Biochemist: A cysteine, the first of the CxxC motif typical of thioredoxins, sits at the edge of this site. The target is a thioredoxin from Campylobacterota: MKKITISLILIVLTLLAHDFGNVPEKKLSQIKKDRPLMVMIGKTHCIWCDSMAPQIKEIKEQYPKTVIYYMNVDKAPLDAINNNISELPVQLFYDKNGKEVARHVGYINKKGLLEYLRKYGVLVE

The starting design is a 78-residue minibinder: DEARQEAQFFFFLLRELKKFDLDENEKKELAYIYVKMIDYLSVYGSPKYSKEEKKEYRKEFLKAFKLLKKLLKKKKKQ

Modelled complex:
């Protein structure tokens, strides 16, 4: 009984550690950039990416019309190289014309991320 | 912080290699090399990993570094 309970808890914690909720996963080269949007760049087993995941999930739940994508560099290493992703996590911000207008490197909490989303016109309230 | 500086130089070499025409196998090698760099960077400063685990990630990073240098040397001769 203890072994099964411990195993179930570990499985759930692993699944939740990298859960971006309703944020679709796409490679940067496959994202149509015809509206303001943000792309969260991360990977599994990245402590700071894992710390951001639940906060980005909350943002998407609270602002479902706000366009956010997730890209896992393990699944898209060439896209990561082509976009100069040398550290993780990274948040890329695009305008309505598909131009990258800002990026943030490293951890940023929900409050700070909302400030970026508002500033660059990505947040849809 | 030696790991971050090594990774910056490593990534510079990756970008230099990208300037050449790479076949499909070379692109797979480039992708593998990148993943080993980013794995090491994700681990080296993390409190979740033991010193022994960090050493193994660094060992894999150094192997990828040798492969990167070898591939870059090969392409420069072409």
């Amino acid at each position: 009984m203890k072994k099964i309970t411990i195993s179930l808890i570990l499985i759930v914690l692993t699944l939740l550690a990298h859960d971006f909720g309703n944020v679709p996963e796409k490679k940067l080269s496959q994202i149509k950039k015809d509206r303001p949007l943000m792309v969260m760049i991360g990977k599994t087993h990245c402590i700071w990416c894992d710390s951001m995941a639940p906060q980005i999930k909350e943002i998407k739940e609270q602002y479902p019309k706000t366009v956010i994508y997730y890209m896992n560099v393990d699944k898209a290493p060439l896209d990561a190289i082509n976009n100069n992703i040398s550290e993780l996590p990274v948040q890329l911000f695009y305008d309505k014309n598909g131009k990258e207008v800002a990026r943030h490197v490293g951890y940023i909490n929900k409050k700070g991320l909302l400030e970026y989303l508002r500033k660059y016109g990505v947040l849809v309230e | 912080d030696e790991a971050r500086q090594e990774a910056q130089f490593f990534f510079f070499l990756l970008r230099e290699l990208k300037k050449f025409d790479l076949d499909e196998n070379e692109k797979k090698e480039l992708a593998y090399i990148y993943v080993k760099m980013i794995d090491y960077l994700s681990v080296y400063g993390s409190p979740k990993y033991s010193k022994e685990e960090k050493k193994e990630y660094r060992k894999e990073f150094l192997k990828a570094f040798k492969l990167l240098k070898k591939l870059l040397k090969k392409k420069k001769k072409q």

Structural biologist: All the structures and binding outcomes here are computational estimates, and none has been measured. Binder helices 1 and 2 lie against target residues between V73 and L88 and the nearby K43. Each variant makes substitutions in the template, the best binder so far.

Biochemist: In helix 2, L30 rests on target L78 and I81, while S42 grazes target K43, H45, C46 and L88. What do L30->A and S42->V do to affinity?

Structural biologist: They raise predicted affinity, and this becomes the template. A30 keeps only faint contact, but V42 meets target C46 and binder K27 settles on target L78. Valine may suit the nonpolar cysteine, though either substitution could be responsible.

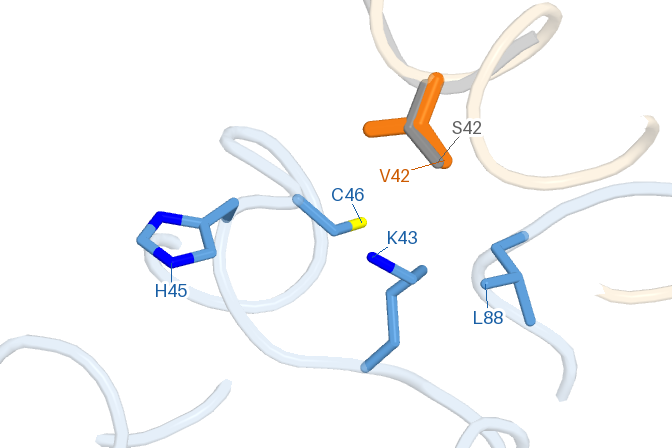
S42->V beside target K43, H45, C46 and L88, with the old side chain gray, the new one orange and target residues blue. Only one of the repeated predictions is pictured each time, with dashes for its possible hydrogen bonds; only those that persist from model to model count as bonds in the text.

Biochemist: Also in helix 2, Y34 lies against target V73, P77, A80 and I81 and hydrogen-bonds to the I85 backbone. Binder I38 touches target K43, E87 and L88. Is Y34->F with I38->V an upgrade?

Structural biologist: No, a large predicted downgrade. No reliable binding arrangement emerges. Losing the tyrosine hydroxyl may remove an anchor, but position 38 shrinks too.

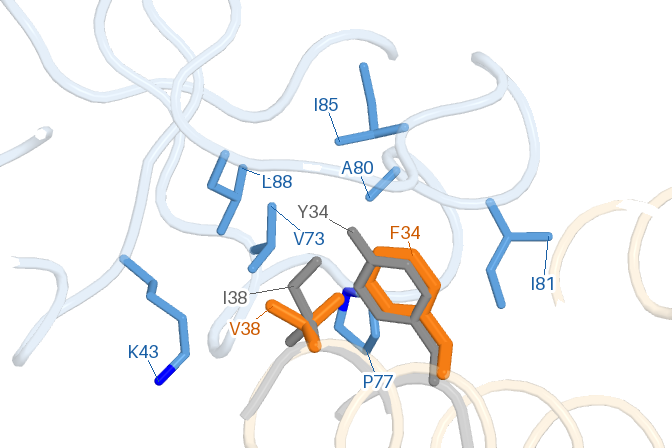
Y34->F and I38->V with target K43, V73, P77, A80, I81, I85 and L88.

Biochemist: Binder loop residue S46 skims target I47. Does I38->V with S46->V improve binding?

Structural biologist: No, modelled binding regresses. V38 keeps target K43 but loses E87 and L88, and binder V46 makes no lasting contact. Valine at 38 is probably too short to span that patch.

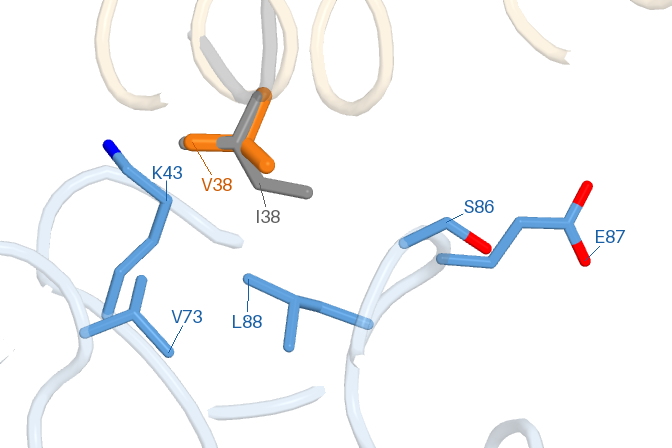
I38->V with target K43, V73, S86, E87 and L88.

Biochemist: Would I38->L, at that same patch, leave binding unaffected when paired with E52->S, at a helix 3 position without stable target contact?

Structural biologist: No, predicted binding drops sharply. L38 holds only target K43 and S52 stays unengaged, although binder V42 and Y49 gain contacts with target H45. Isoleucine's branching may matter as well as its size, but E52->S could contribute.

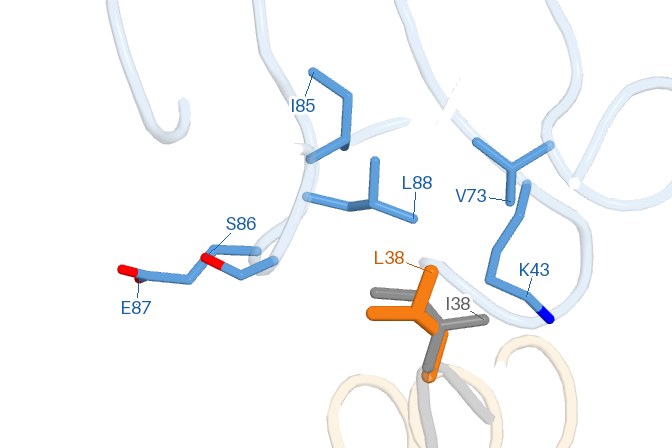
I38->L with target K43, V73 and I85 through L88.

Biochemist: R4 in helix 1 forms a salt bridge with target E87. How do R4->E and Y34->V, which replaces the ring against target P77 and I81, affect the thermodynamic favourability of binding?

Structural biologist: Computed favourability falls steeply, and the binder cannot be placed with confidence. Glutamate plausibly repels target E87, while valine lacks tyrosine's reach and hydroxyl.

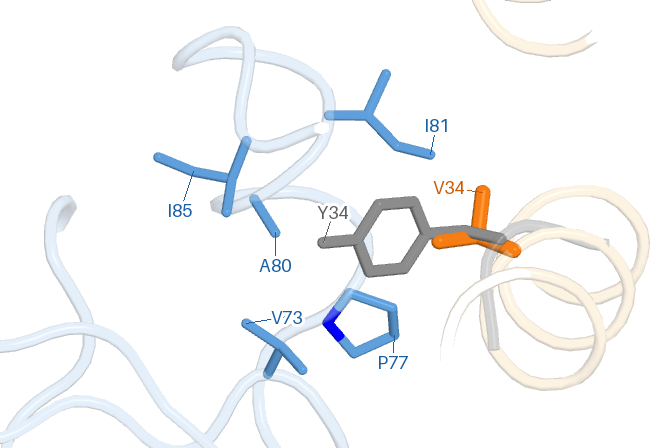
Y34->V, laid onto the earlier design's pose, with target V73, P77, A80, I81 and I85.

Biochemist: In helix 2, K27 leans on target L78, and M37 on target S86. Does binding get worse or better with K27->R and M37->V?

Structural biologist: Worse, by prediction. R27 retains its contact, but V37 loses target S86, and binder F11 loses target I81, N84 and I85. The shorter side chain at 37 seems the likelier cause.

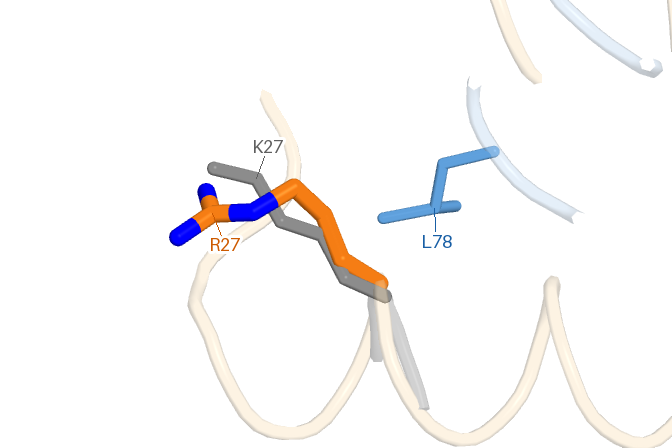
K27->R with target L78.

Biochemist: D39 in helix 2 pairs with target K43, close to the like-charged target D74. What does D39->E, together with Y34->V, do to affinity?

Structural biologist: Expected affinity is greatly reduced, with no dependable pose to inspect. Losing the tyrosine might suffice, so this says little about glutamate.

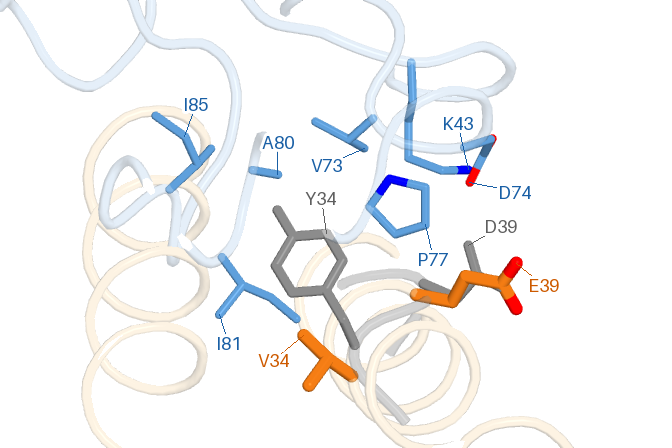
Y34->V and D39->E, laid onto the earlier design's pose, with target residues including K43, D74, P77 and I81.

Biochemist: Is D39->E an upgrade alongside M37->R, changing the partners of target K43 and S86?

Structural biologist: No, a severe downgrade in the model. R37 hydrogen-bonds to the target S86 backbone, but the pose shifts and both E39 and I38 lose target K43. The longer acid may misalign the salt bridge, or arginine may displace the helix.

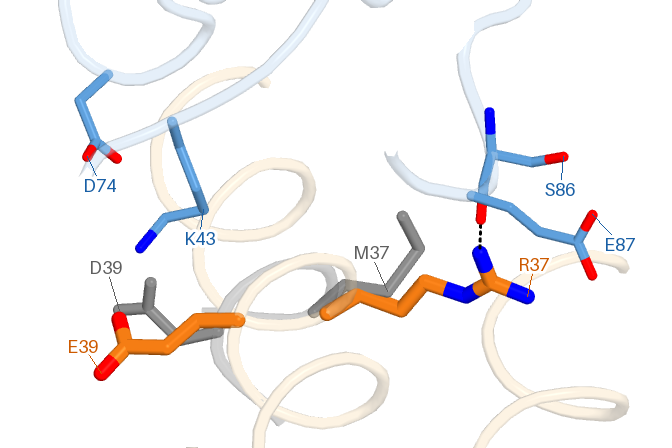
M37->R and D39->E with target K43, D74, S86 and E87.

Biochemist: R15 in helix 1 hydrogen-bonds to target N84, and binder loop residue K48 rests on target I47. Do R15->H and K48->I bring an improvement?

Structural biologist: No, a major predicted regression. H15 only brushes target N84, I48 disengages, and binder R4 loses its salt bridge. Both replacements may lack the necessary reach.

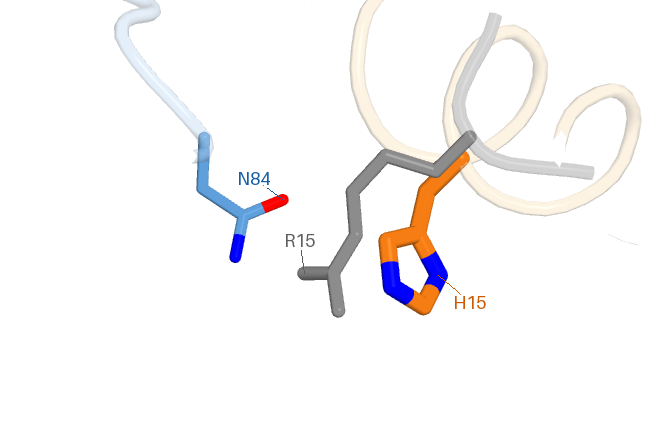
R15->H with target N84.

Biochemist: F11 in helix 1 covers target I81, N84, I85 and S86. Would F11->L with R15->F, replacing that hydrogen-bonding arginine, leave binding unaffected?

Structural biologist: No, predicted binding rises, making this the new template. F15 takes over all four target residues, while L11 keeps target S86. Binder Q8 gains a hydrogen bond to target E87, though binder I38 loses touch with that glutamate. The ring may fit better from position 15, with leucine making room.

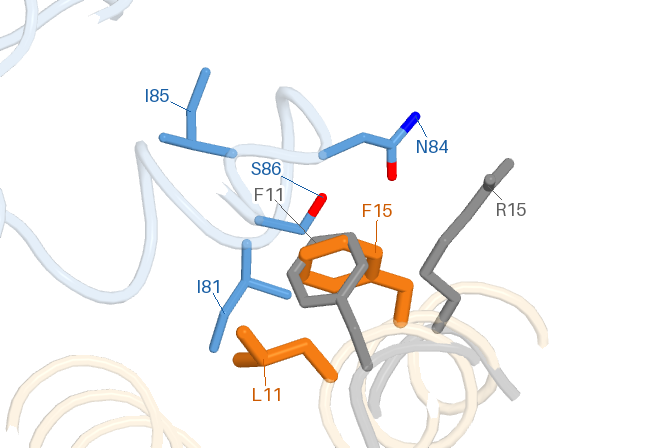
R15->F and F11->L with target I81, N84, I85 and S86.

Biochemist: One helical turn beyond that ring, K18 touches target I81 and N82 and hydrogen-bonds to N84. How do F15->L and K18->M affect the favourability of binding?

Structural biologist: It goes far down in the prediction. L15 reaches only target I81 and N82, and M18 moves to target L78. Losing both the broad ring and a hydrogen-bond donor is a plausible explanation.

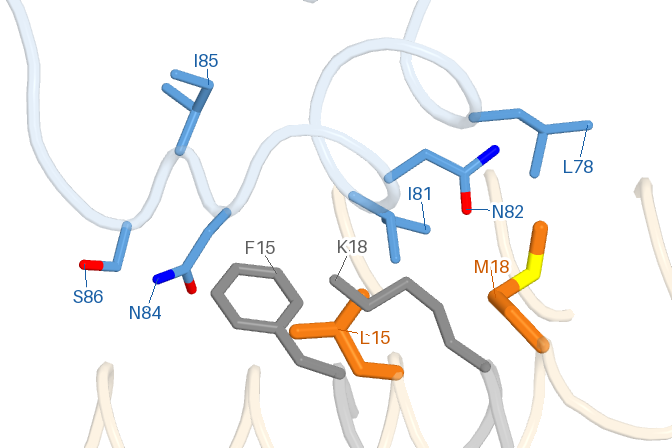
F15->L and K18->M with target L78, I81, N82 and N84 through S86.

Biochemist: Binder K48 lies on target I47, while E52 has no steady partner. Is binding worse or better with K48->N and E52->K?

Structural biologist: Most likely neither, as computed, so the template stays. N48 scarcely reaches target I47 and K52 remains unengaged, suggesting that this loop contact contributes little.

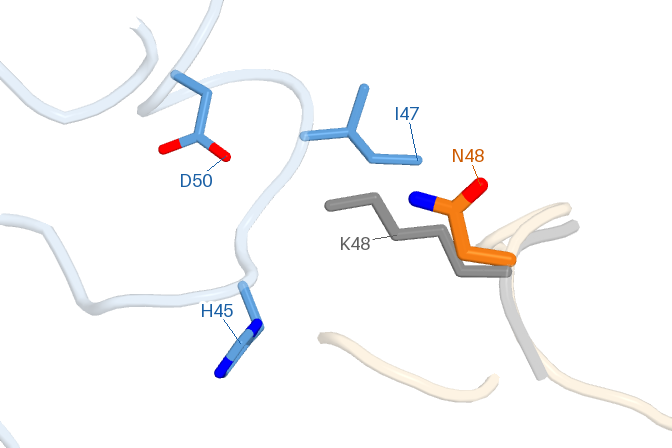
K48->N with target H45, I47 and D50.

Biochemist: R4 still pairs with target E87, and L11 touches target S86. What do R4->H and L11->N do to affinity?

Structural biologist: They reduce modelled affinity. N11 adds hydrogen bonds to target N84, but the salt bridge and Q8's hydrogen bond disappear, and F15 loses target I81 and I85. The new polar contacts apparently fail to compensate.

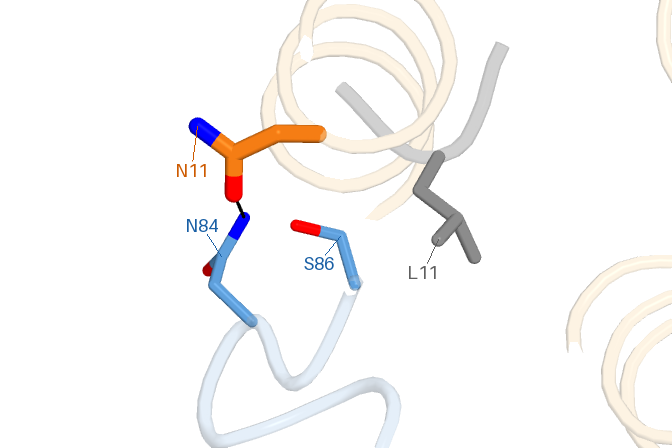
L11->N, with the old binder laid onto the new pose, beside target N84 and S86.

Biochemist: K18 engages target I81, N82 and N84, and I38 now touches target K43 and L88. Is K18->E with I38->F an upgrade?

Structural biologist: No, a steep computed downgrade. F38 spreads across target I85 through L88 but leaves K43, and E18 hardly touches the lysine's partners. Extra bulk seemingly cannot replace those interactions.

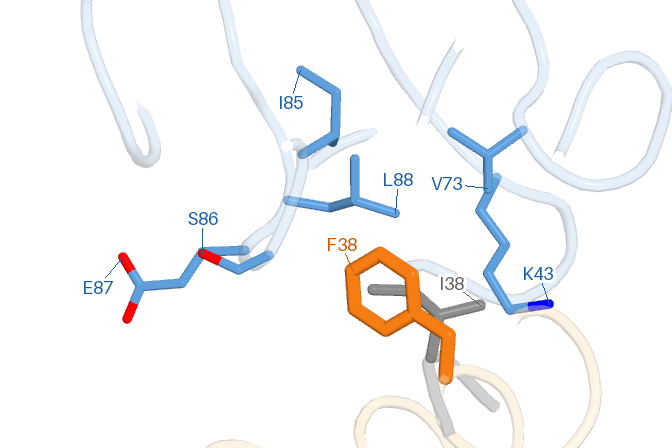
I38->F with target K43, V73 and I85 through L88.

Biochemist: L41 in helix 2 grazes target S86 and E87, and binder loop residue Y49 grazes target H45. Are L41->F and Y49->L an improvement?

Structural biologist: No, predicted binding regresses. F41 presses on target E87, L49 makes no stable contact, and R4 loses its salt bridge. The ring may crowd the arginine away.

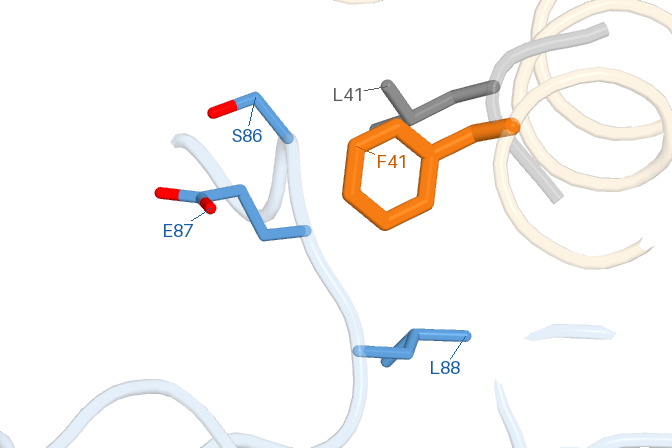
L41->F with target S86, E87 and L88.

Biochemist: Would binding be unaffected by L41->I, at that lightly touching position, plus Y34->N, where the ring meets target V73, P77, A80 and I81?

Structural biologist: No, it is expected to drop greatly. N34 hydrogen-bonds to the target I85 backbone and S86, but packs only against target I81. Binder I41 stays marginal. Hydrogen bonding without the ring appears insufficient.

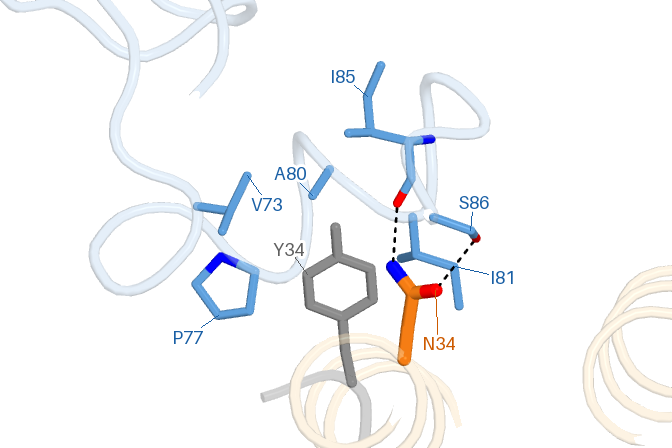
Y34->N with target V73, P77, A80, I81, I85 and S86.

Biochemist: F15 covers target I81 and N84 through S86, and V35 in helix 2 sits on target P77. How does binding favourability respond to F15->R and V35->K?

Structural biologist: It falls a long way in the model. R15 hydrogen-bonds to target N84 and the I81 and N82 backbones, and K35 forms a salt bridge with target D74, but binder Q8 and K18 lose their hydrogen bonds. Charged groups are costly to strip of water and probably do not repay the lost packing.

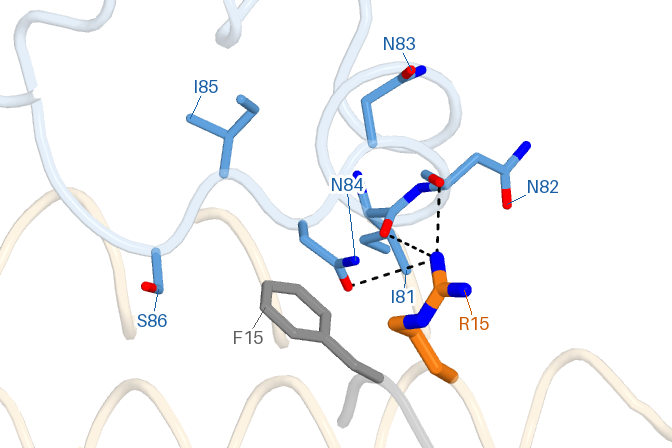
F15->R with target I81 through S86.

Biochemist: Which design is best overall?

Structural biologist: The one carrying F11->L, R15->F, L30->A and S42->V. Its predicted binding is far better than the starting design's, with a confidently modelled interface: DEARQEAQFFLFLLFELKKFDLDENEKKEAAYIYVKMIDYLVVYGSPKYSKEEKKEYRKEFLKAFKLLKKLLKKKKKQ

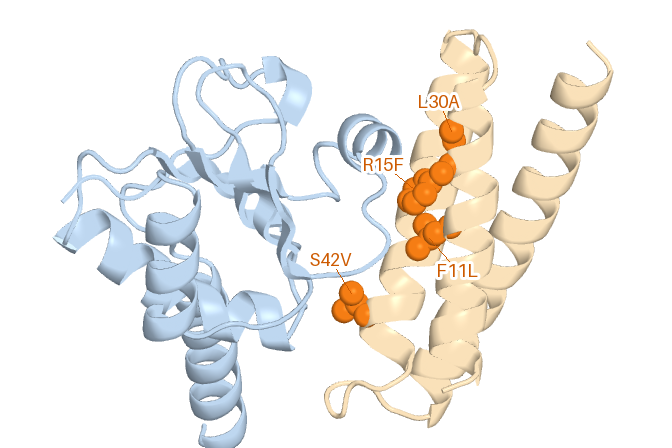
The final complex, with the target pale blue, the binder pale orange and side chains that differ from the start as orange spheres.

Biochemist: What does this target want from a binder?

Structural biologist: The predictions favor two aromatic anchors: Y34, which combines nonpolar packing with a hydrogen bond to the target I85 backbone, and F15, beside a smaller L11, over target I81 and N84 through S86. They also favor isoleucine at 38 against target K43 and L88, and a small nonpolar valine at 42 by target C46. Around this core, the preferred polar partners are R4 and Q8 for target E87, K18 for target N84, and D39 for target K43.

Because the substitutions come in pairs, these individual preferences are inferences. Still, the predictions argue against replacing Y34, reshaping I38, shortening M37, lengthening D39, or trading aromatic packing for extra polar contacts.